The target is an EfeO-type cupredoxin-like domain-containing protein from Microvirga.

Target sequence: MLARGLQIGTRVVAMLGLTLAAASSADSPHRAVMKAADYAPKQVRVQVGDVVEWVNQDIVAHTATASDKSWDISVTPGRSGRITMQVPGTFGYFCRYHPNMKGEIVVER

Starting minibinder sequence: SMTRPEQLKQQLKDAHALFAMFEAGYLKIVAQGPGAASDDDKRDYAADKKSFEEKTAELRNQLAVVQ

Structure prediction before any mutation:
Amino acid sequence: MLARGLQIGTRVVAMLGLTLAAASSADSPHRAVMKAADYAPKQVRVQVGDVVEWVNQDIVAHTATASDKSWDISVTPGRSGRITMQVPGTFGYFCRYHPNMKGEIVVER
Amino acid sequence: SMTRPEQLKQQLKDAHALFAMFEAGYLKIVAQGPGAASDDDKRDYAADKKSFEEKTAELRNQLAVVQ
Repeated sequence: MLARGLQIGTRVVAMLGLTLAAASSADSPHRAVMKAADYAPKQVRVQVGDVVEWVNQDIVAHTATASDKSWDISVTPGRSGRITMQVPGTFGYFCRYHPNMKGEIVVER
Repeated sequence: SMTRPEQLKQQLKDAHALFAMFEAGYLKIVAQGPGAASDDDKRDYAADKKSFEEKTAELRNQLAVVQ
């Protein structure tokens, strides 16, 4: 898929480095912990195509719900949930059960 | 620095506070009207209530042993 991203520009120089970096980025989990009705870290920075993982360490369910409602996931106690970020932007998000529980995902191209 | 009984009492307090906040948030969704709480929300609430009751009973049993 990097070959299609290189169709518009000349990307020959980056072929070896981009392949390794792209594979590493695609496989790297970006994690936020849900504990004490809070997200840690409060901001997670990813690239388009990266997976964000929420790990719930509380005894109650939490959600990660984008403020613009573009994504929503419920994570039960002791479990994790994942979303692949496909649109660049800055997304504030919160828990529907704990509206003061807030975080942010920054999705870069 | 905290003794085991003090740690158990704090864990009980934290469990009650966390469930109370969750329950208040769930009830706020229910109050928005019929159908506002999804089937997933209802399932989360039932599971969390059961887990809360089990966790607090366990903590109370442990506290009784060390006091």

All structures and binding changes described here are computed predictions, not laboratory measurements.

## Variant 1: G25→Y

G25, in the binder's first helix, only grazes the target's Y97. Swapping it for tyrosine puts a large aromatic ring where there was no side chain.

Predicted affinity falls sharply, so the starting design remains the current lead. Y25 rests against target R96 and Y97, but the binder's F22 loses its contacts with target V60 and H98, including a backbone hydrogen bond to H98. The ring probably acts as a wedge, making contacts of its own while displacing its neighbor.

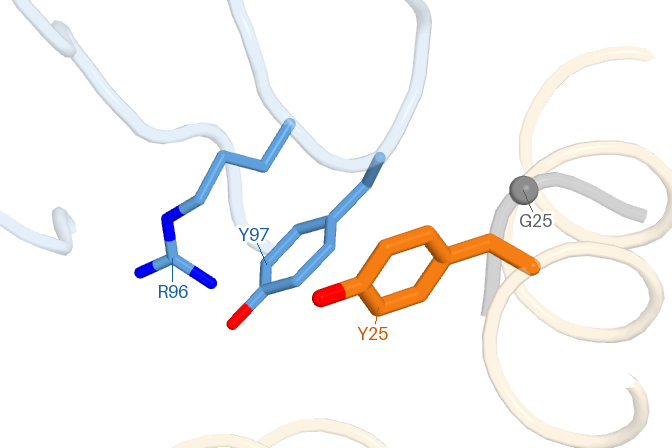
G25→Y beside target R96 and Y97, with the old side chain in gray, the new one in orange and target residues in blue. Dashes in these pictures mark polar contacts in a single prediction; some don't hold up in repeat predictions, and the text doesn't count them.

## Variant 2: F19→Y

F19, also in the first helix, lies just within reach of target V60. This mutation keeps the ring and adds a hydroxyl.

The predicted effect is positive, and the variant becomes the current lead. Y19 packs against V60, and the binder's L18 gains contact with target A36. Tyrosine may suit this spot because its ring can cover the nonpolar valine while its polar tip tolerates water.

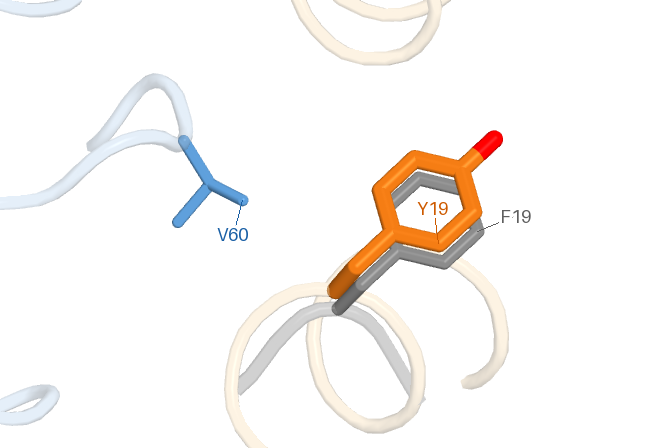
F19→Y next to target V60.

## Variant 3: M21→S

The binder's M21 leans on target H98 from the first helix. Serine replaces its long, greasy side chain with a short polar one.

Predicted affinity rises, and S21 joins Y19 in the current lead. The serine forms a hydrogen bond with H98, although binder F22 stops packing against that histidine and binder L18 loses target A36. Histidine has polar ring nitrogens, so a hydroxyl may be a better partner for it than methionine.

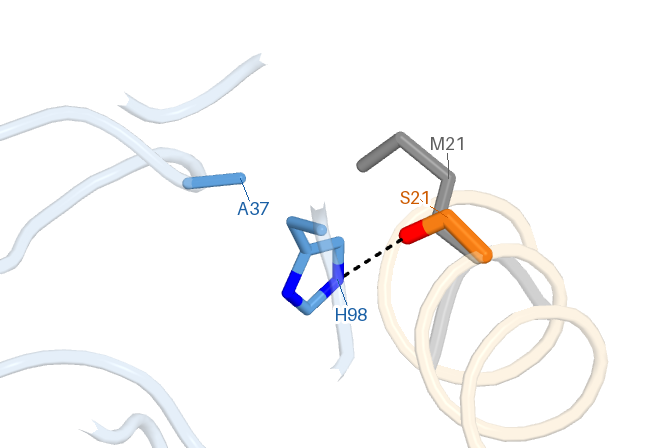
M21→S with target A37 and H98.

## Variant 4: D48→Q

In the binder's second helix, D48 sits against target V60 and A61 and hydrogen-bonds to the A61 backbone. Glutamine is neutral and one carbon longer.

This mutation is predicted to be very harmful and is not kept. Q48 preserves those contacts and also reaches target P77, so the contacts alone do not explain the drop. One possibility is that the longer side chain fits awkwardly so close to the target's backbone.

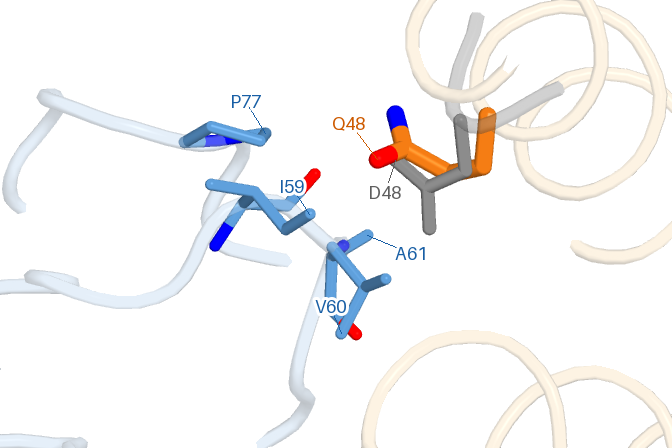
D48→Q among target I59, V60, A61 and P77.

## Variant 5: Y26→G

Y26, in the binder's first helix, makes only glancing contact with target Y97. Glycine removes its side chain altogether.

Predicted affinity is far lower, and the current lead keeps Y26. The variant cannot be placed reliably on the target, so there are no new contacts to interpret. Glycine tends to destabilize helices, and the ring may also support the binder's own fold.

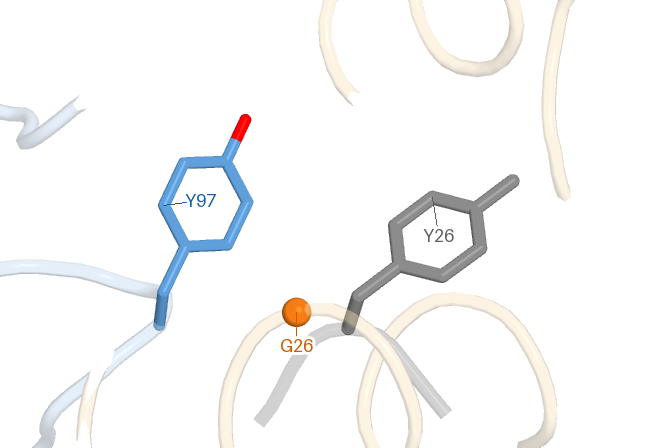
Y26→G near target Y97, with the variant laid onto the current lead's pose.

## Variant 6: D41→L

From the second helix, the binder's D41 forms a salt bridge with target R96, and it both touches and hydrogen-bonds to target Y97. Leucine has a similar branched shape but is nonpolar.

The predicted effect is strongly negative, so D41 stays. L41 still touches Y97, but the salt bridge and hydrogen bond are gone. Elsewhere on the binder, Y26 gains packing against Y97 while D44 loses it. The aspartate's charge and hydrogen bonding seem to matter more than its shape.

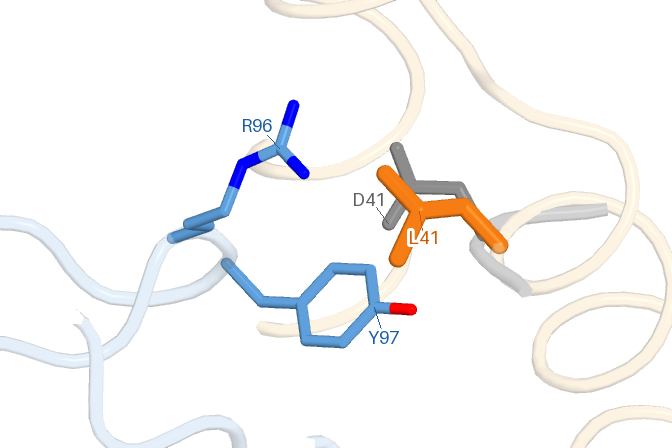
D41→L facing target R96 and Y97.

## Variant 7: D44→W

One helical turn along, the binder's D44 contacts target A61 and Y97 and hydrogen-bonds to S74 and Y97. Here it becomes a bulky tryptophan.

The swap is predicted to be harmless but brings no clear gain, and the current lead is unchanged. W44 gives up the hydrogen bonds and lies against target A61 and T76, while binder F22 regains its packing against target H98. The new packing may roughly repay the lost polar interactions.

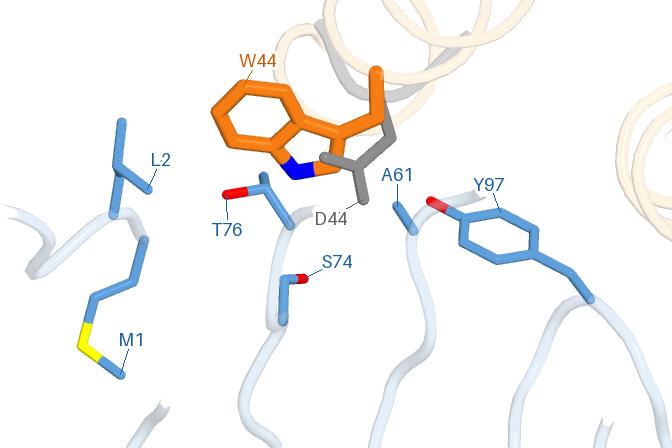
D44→W with nearby target residues, including A61, S74, T76 and Y97.

## Variant 8: L18→M

L18, in the binder's first helix, rests on target D58 and V60. Methionine is also hydrophobic, but longer and more flexible.

Predicted affinity is about the same, and L18 is retained. M18 keeps both partners and extends to target A36 and I59, while binder F22 loses its backbone hydrogen bond to target H98. The gains and the loss may cancel, or either nonpolar side chain may simply be enough.

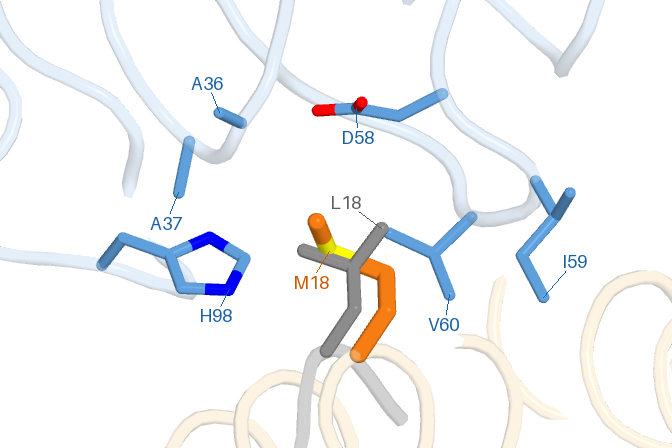
L18→M with target A36, A37, D58, I59, V60 and H98.

## Variant 9: S51→A

The binder's S51, in the second helix, brushes target I59. Alanine removes its hydroxyl.

The predicted effect is neutral, and the mutation is not carried forward. A51 touches I59 just as lightly, which suggests that the hydroxyl contributes little in this design.

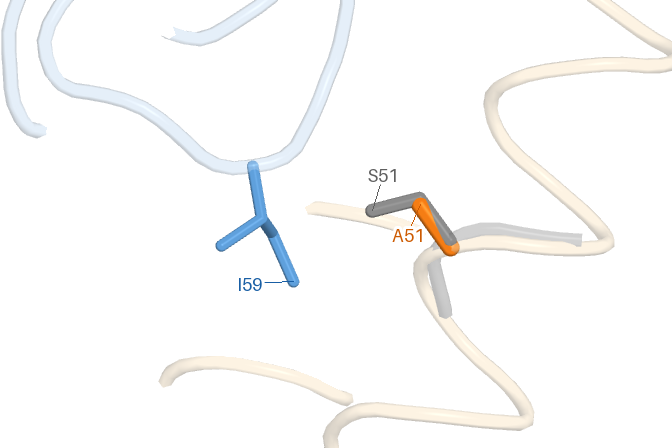
S51→A beside target I59.

## Variant 10: G25→Y

Tyrosine again replaces the binder's G25, which skims target Y97. This time Y19 and S21 are in place.

Predicted affinity is lower than the current lead's, so glycine stays. Y25 meets target R96 and Y97, and binder F22 again loses target V60 and its backbone hydrogen bond to target H98. Binder S21 switches its hydrogen bond from H98 to the Y97 backbone, while binder L18 gains target A37 and a backbone hydrogen bond to H98. The first helix appears to shift to accommodate the ring.

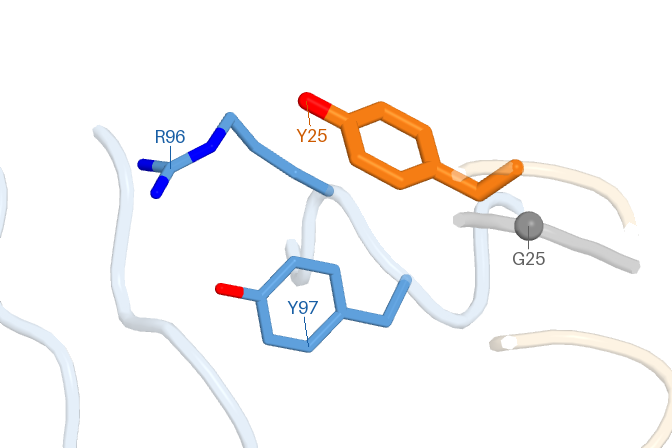
G25→Y in the design carrying Y19 and S21, with target R96 and Y97.

## Variant 11: G25→W

The same glycine, with its faint contact to target Y97, now becomes tryptophan, the largest residue.

Predicted affinity falls steeply, and the variant is set aside. W25 packs against target R96 and Y97 and hydrogen-bonds to the R96 backbone. Binder L18 gains the same contacts as with tyrosine, but binder S21 and F22 lose their hydrogen bonds to target H98, and F22 comes off target V60. Even a new hydrogen bond apparently cannot make up for that rearrangement.

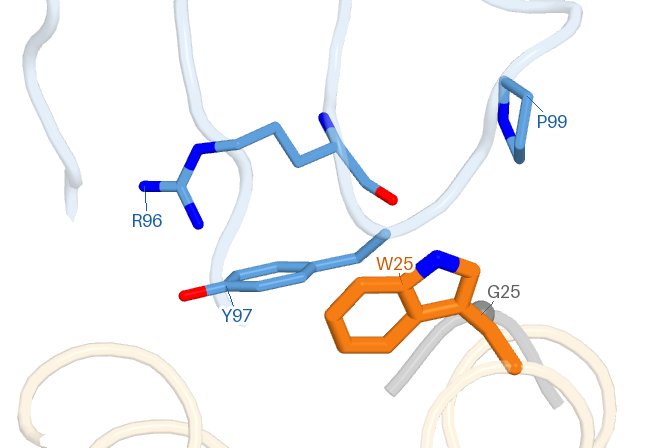
G25→W with target R96, Y97 and P99.

## Variant 12: D48→E

The binder's D48 contacts target V60 and A61 and hydrogen-bonds to the A61 backbone. Glutamate keeps its negative charge and adds a carbon.

The predicted effect is large and negative, leaving the current lead as it is. Like glutamine, E48 holds the original contacts and adds target P77. Since the charged and neutral versions both fare poorly, their shared length is the likelier cause.

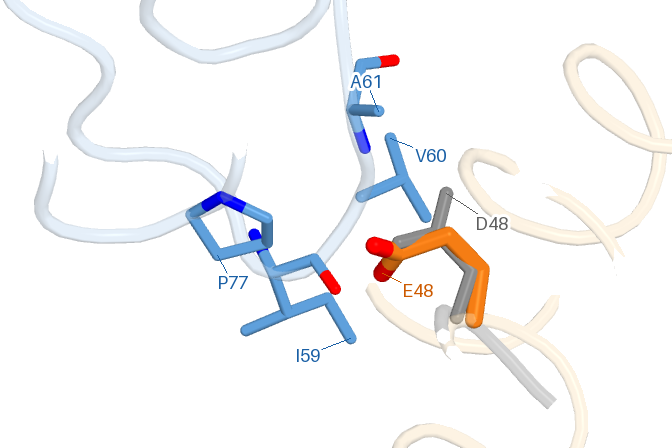
D48→E among target I59, V60, A61 and P77.

## Variant 13: G25→F

Phenylalanine, a ring with no polar group, takes the place of binder G25 at the edge of target Y97.

Predicted affinity is much lower, and G25 remains. F25 lies against target R96 and Y97, and the binder's L18, S21 and F22 rearrange their contacts just as in variant 10. Every aromatic residue tried here disturbs F22, which points to bulk as the problem, with or without a polar group.

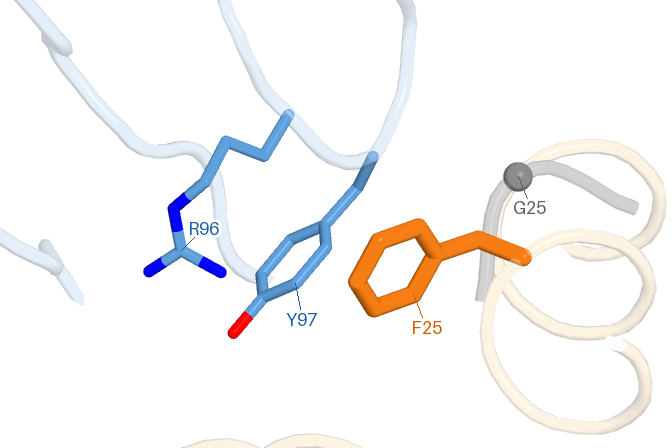
G25→F beside target R96 and Y97.

## Variant 14: D48→L

Leucine replaces the binder's D48, bringing a nonpolar side chain to the position that touches target V60 and hydrogen-bonds to the backbone of target A61.

The mutation is predicted to be highly harmful and is dropped. L48 retains only V60. Binder F22 gains packing against target A61 and H98 but loses its backbone hydrogen bond to H98. Leucine's side chain cannot hydrogen-bond, so it probably leaves the A61 backbone without a partner.

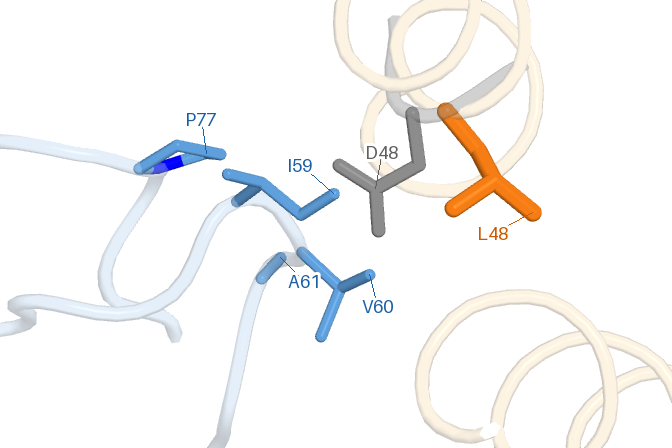
D48→L with target I59, V60, A61 and P77.

## Variant 15: F22→D

F22, in the binder's first helix, packs against target V60 and Y97 and makes a backbone hydrogen bond to target H98. Aspartate trades its ring for a small charged group.

Predicted affinity falls, so F22 is kept. D22 touches V60 and H98 and hydrogen-bonds to H98, but no longer reaches Y97. Binder S21 loses its own bond to H98, and binder I29 loses contact with target R96. The new polar interaction seems a poor substitute for a ring that covers both V60 and Y97.

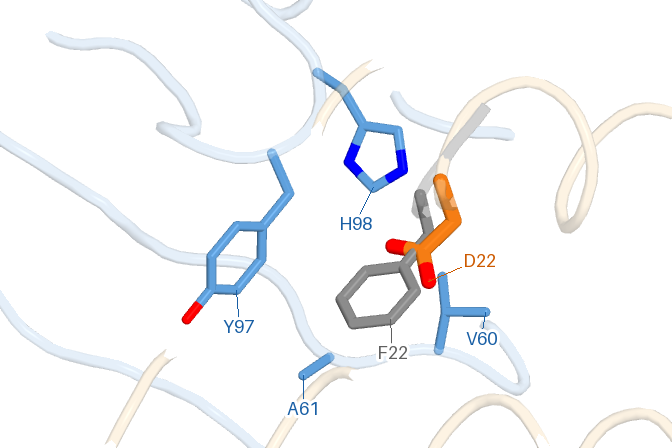
F22→D with target V60, A61, Y97 and H98.

## Variant 16: F22→P

The binder's F22, with its contacts to target V60, Y97 and H98, now becomes proline, whose side chain loops back onto the backbone.

The predicted effect is severely negative, and the current lead stands. P22 touches Y97 and H98 but loses V60 and the backbone hydrogen bond. On the binder, S21 also lets go of H98 and I29 leaves target R96 and Y97, while L18 gains target A36, A37 and H98. Changes spread so far along the helix suggest that proline distorts it, on top of removing the aromatic ring.

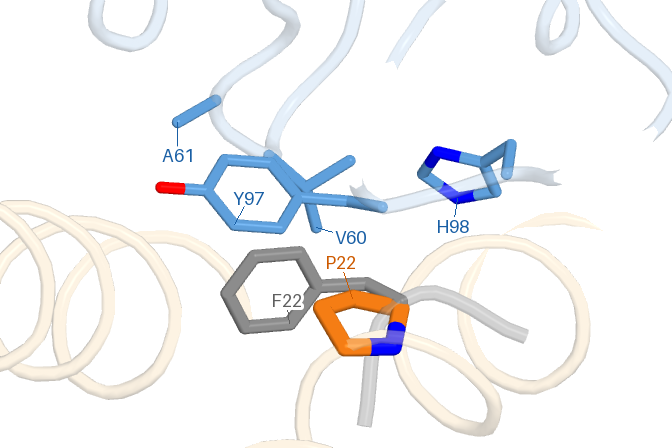
F22→P with target V60, A61, Y97 and H98.

## Variant 17: D48→S

The binder's D48, set against target V60 and A61 and hydrogen-bonded to the A61 backbone, becomes a smaller, uncharged serine.

This mutation is predicted to be helpful, and the variant takes over as the current lead. S48 keeps the V60 contact and the hydrogen bond. Other binder residues gain contacts: F22 with target A61, Y26 with target Y97, and R43 through a hydrogen bond to target S74. Serine probably satisfies the target's backbone while letting the helices settle closer. That reading fits the other substitutions here, since glutamine and glutamate are longer and leucine cannot make the bond.

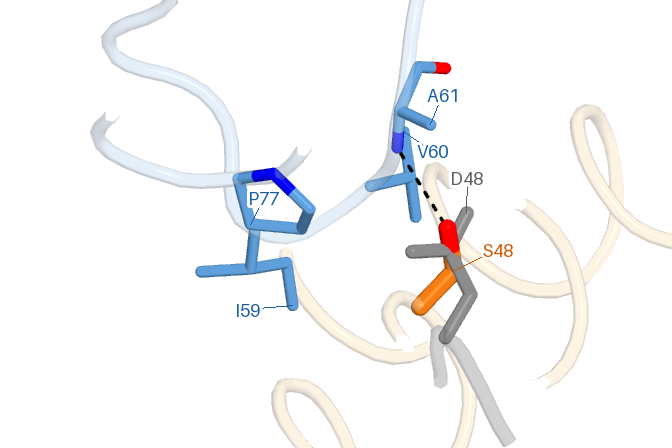
D48→S among target I59, V60, A61 and P77.

## Variant 18: R43→Q

R43, in the binder's second helix, now hydrogen-bonds to target S74 and lies against target T76. Glutamine is shorter and uncharged.

Predicted affinity hardly changes, and R43 stays. Q43 has no consistent contact with the target, so the arginine's interactions appear to be dispensable.

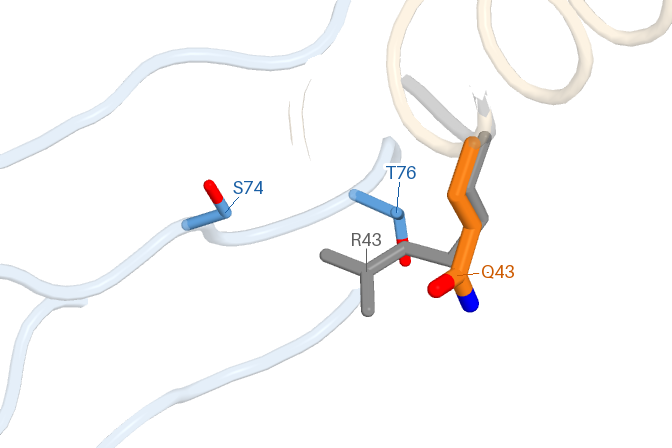
R43→Q near target S74 and T76.

## What this target wants from a binder

The best design overall carries F19→Y/M21→S/D48→S, and its predicted affinity is far higher than the starting design's.

Final sequence: SMTRPEQLKQQLKDAHALYASFEAGYLKIVAQGPGAASDDDKRDYAASKKSFEEKTAELRNQLAVVQ

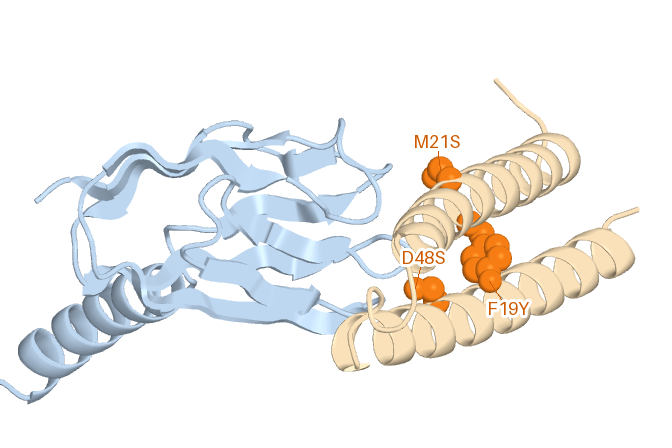
The whole final complex, with the target in pale blue, the binder in pale orange and the side chains of F19→Y/M21→S/D48→S as orange spheres.

The predictions favor a binder that fits closely against the target loops at D58–A61 and R96–H98. On the binder's first helix, that means an aromatic ring at position 22 spanning target V60 and Y97, a tyrosine at 19 against V60, and a small hydrogen-bonding residue at 21 for target H98. They also favor keeping the binder's G25 and Y26, while position 18 accepts leucine or methionine.

On the second helix, the predictions favor aspartate at 41 to pair with target R96 and Y97, and a short polar side chain at 48 for the backbone of target A61, with serine the best of those tried. Binder positions 43, 44 and 51 each tolerate the one substitution tested.

The binder changes predicted to weaken binding are bulky rings at 25, long or nonpolar side chains at 48, aspartate or proline at 22, glycine at 26 and leucine at 41. Several of these add contacts at the mutated position, so judge a mutation by what happens to its neighbors as well as by what it touches.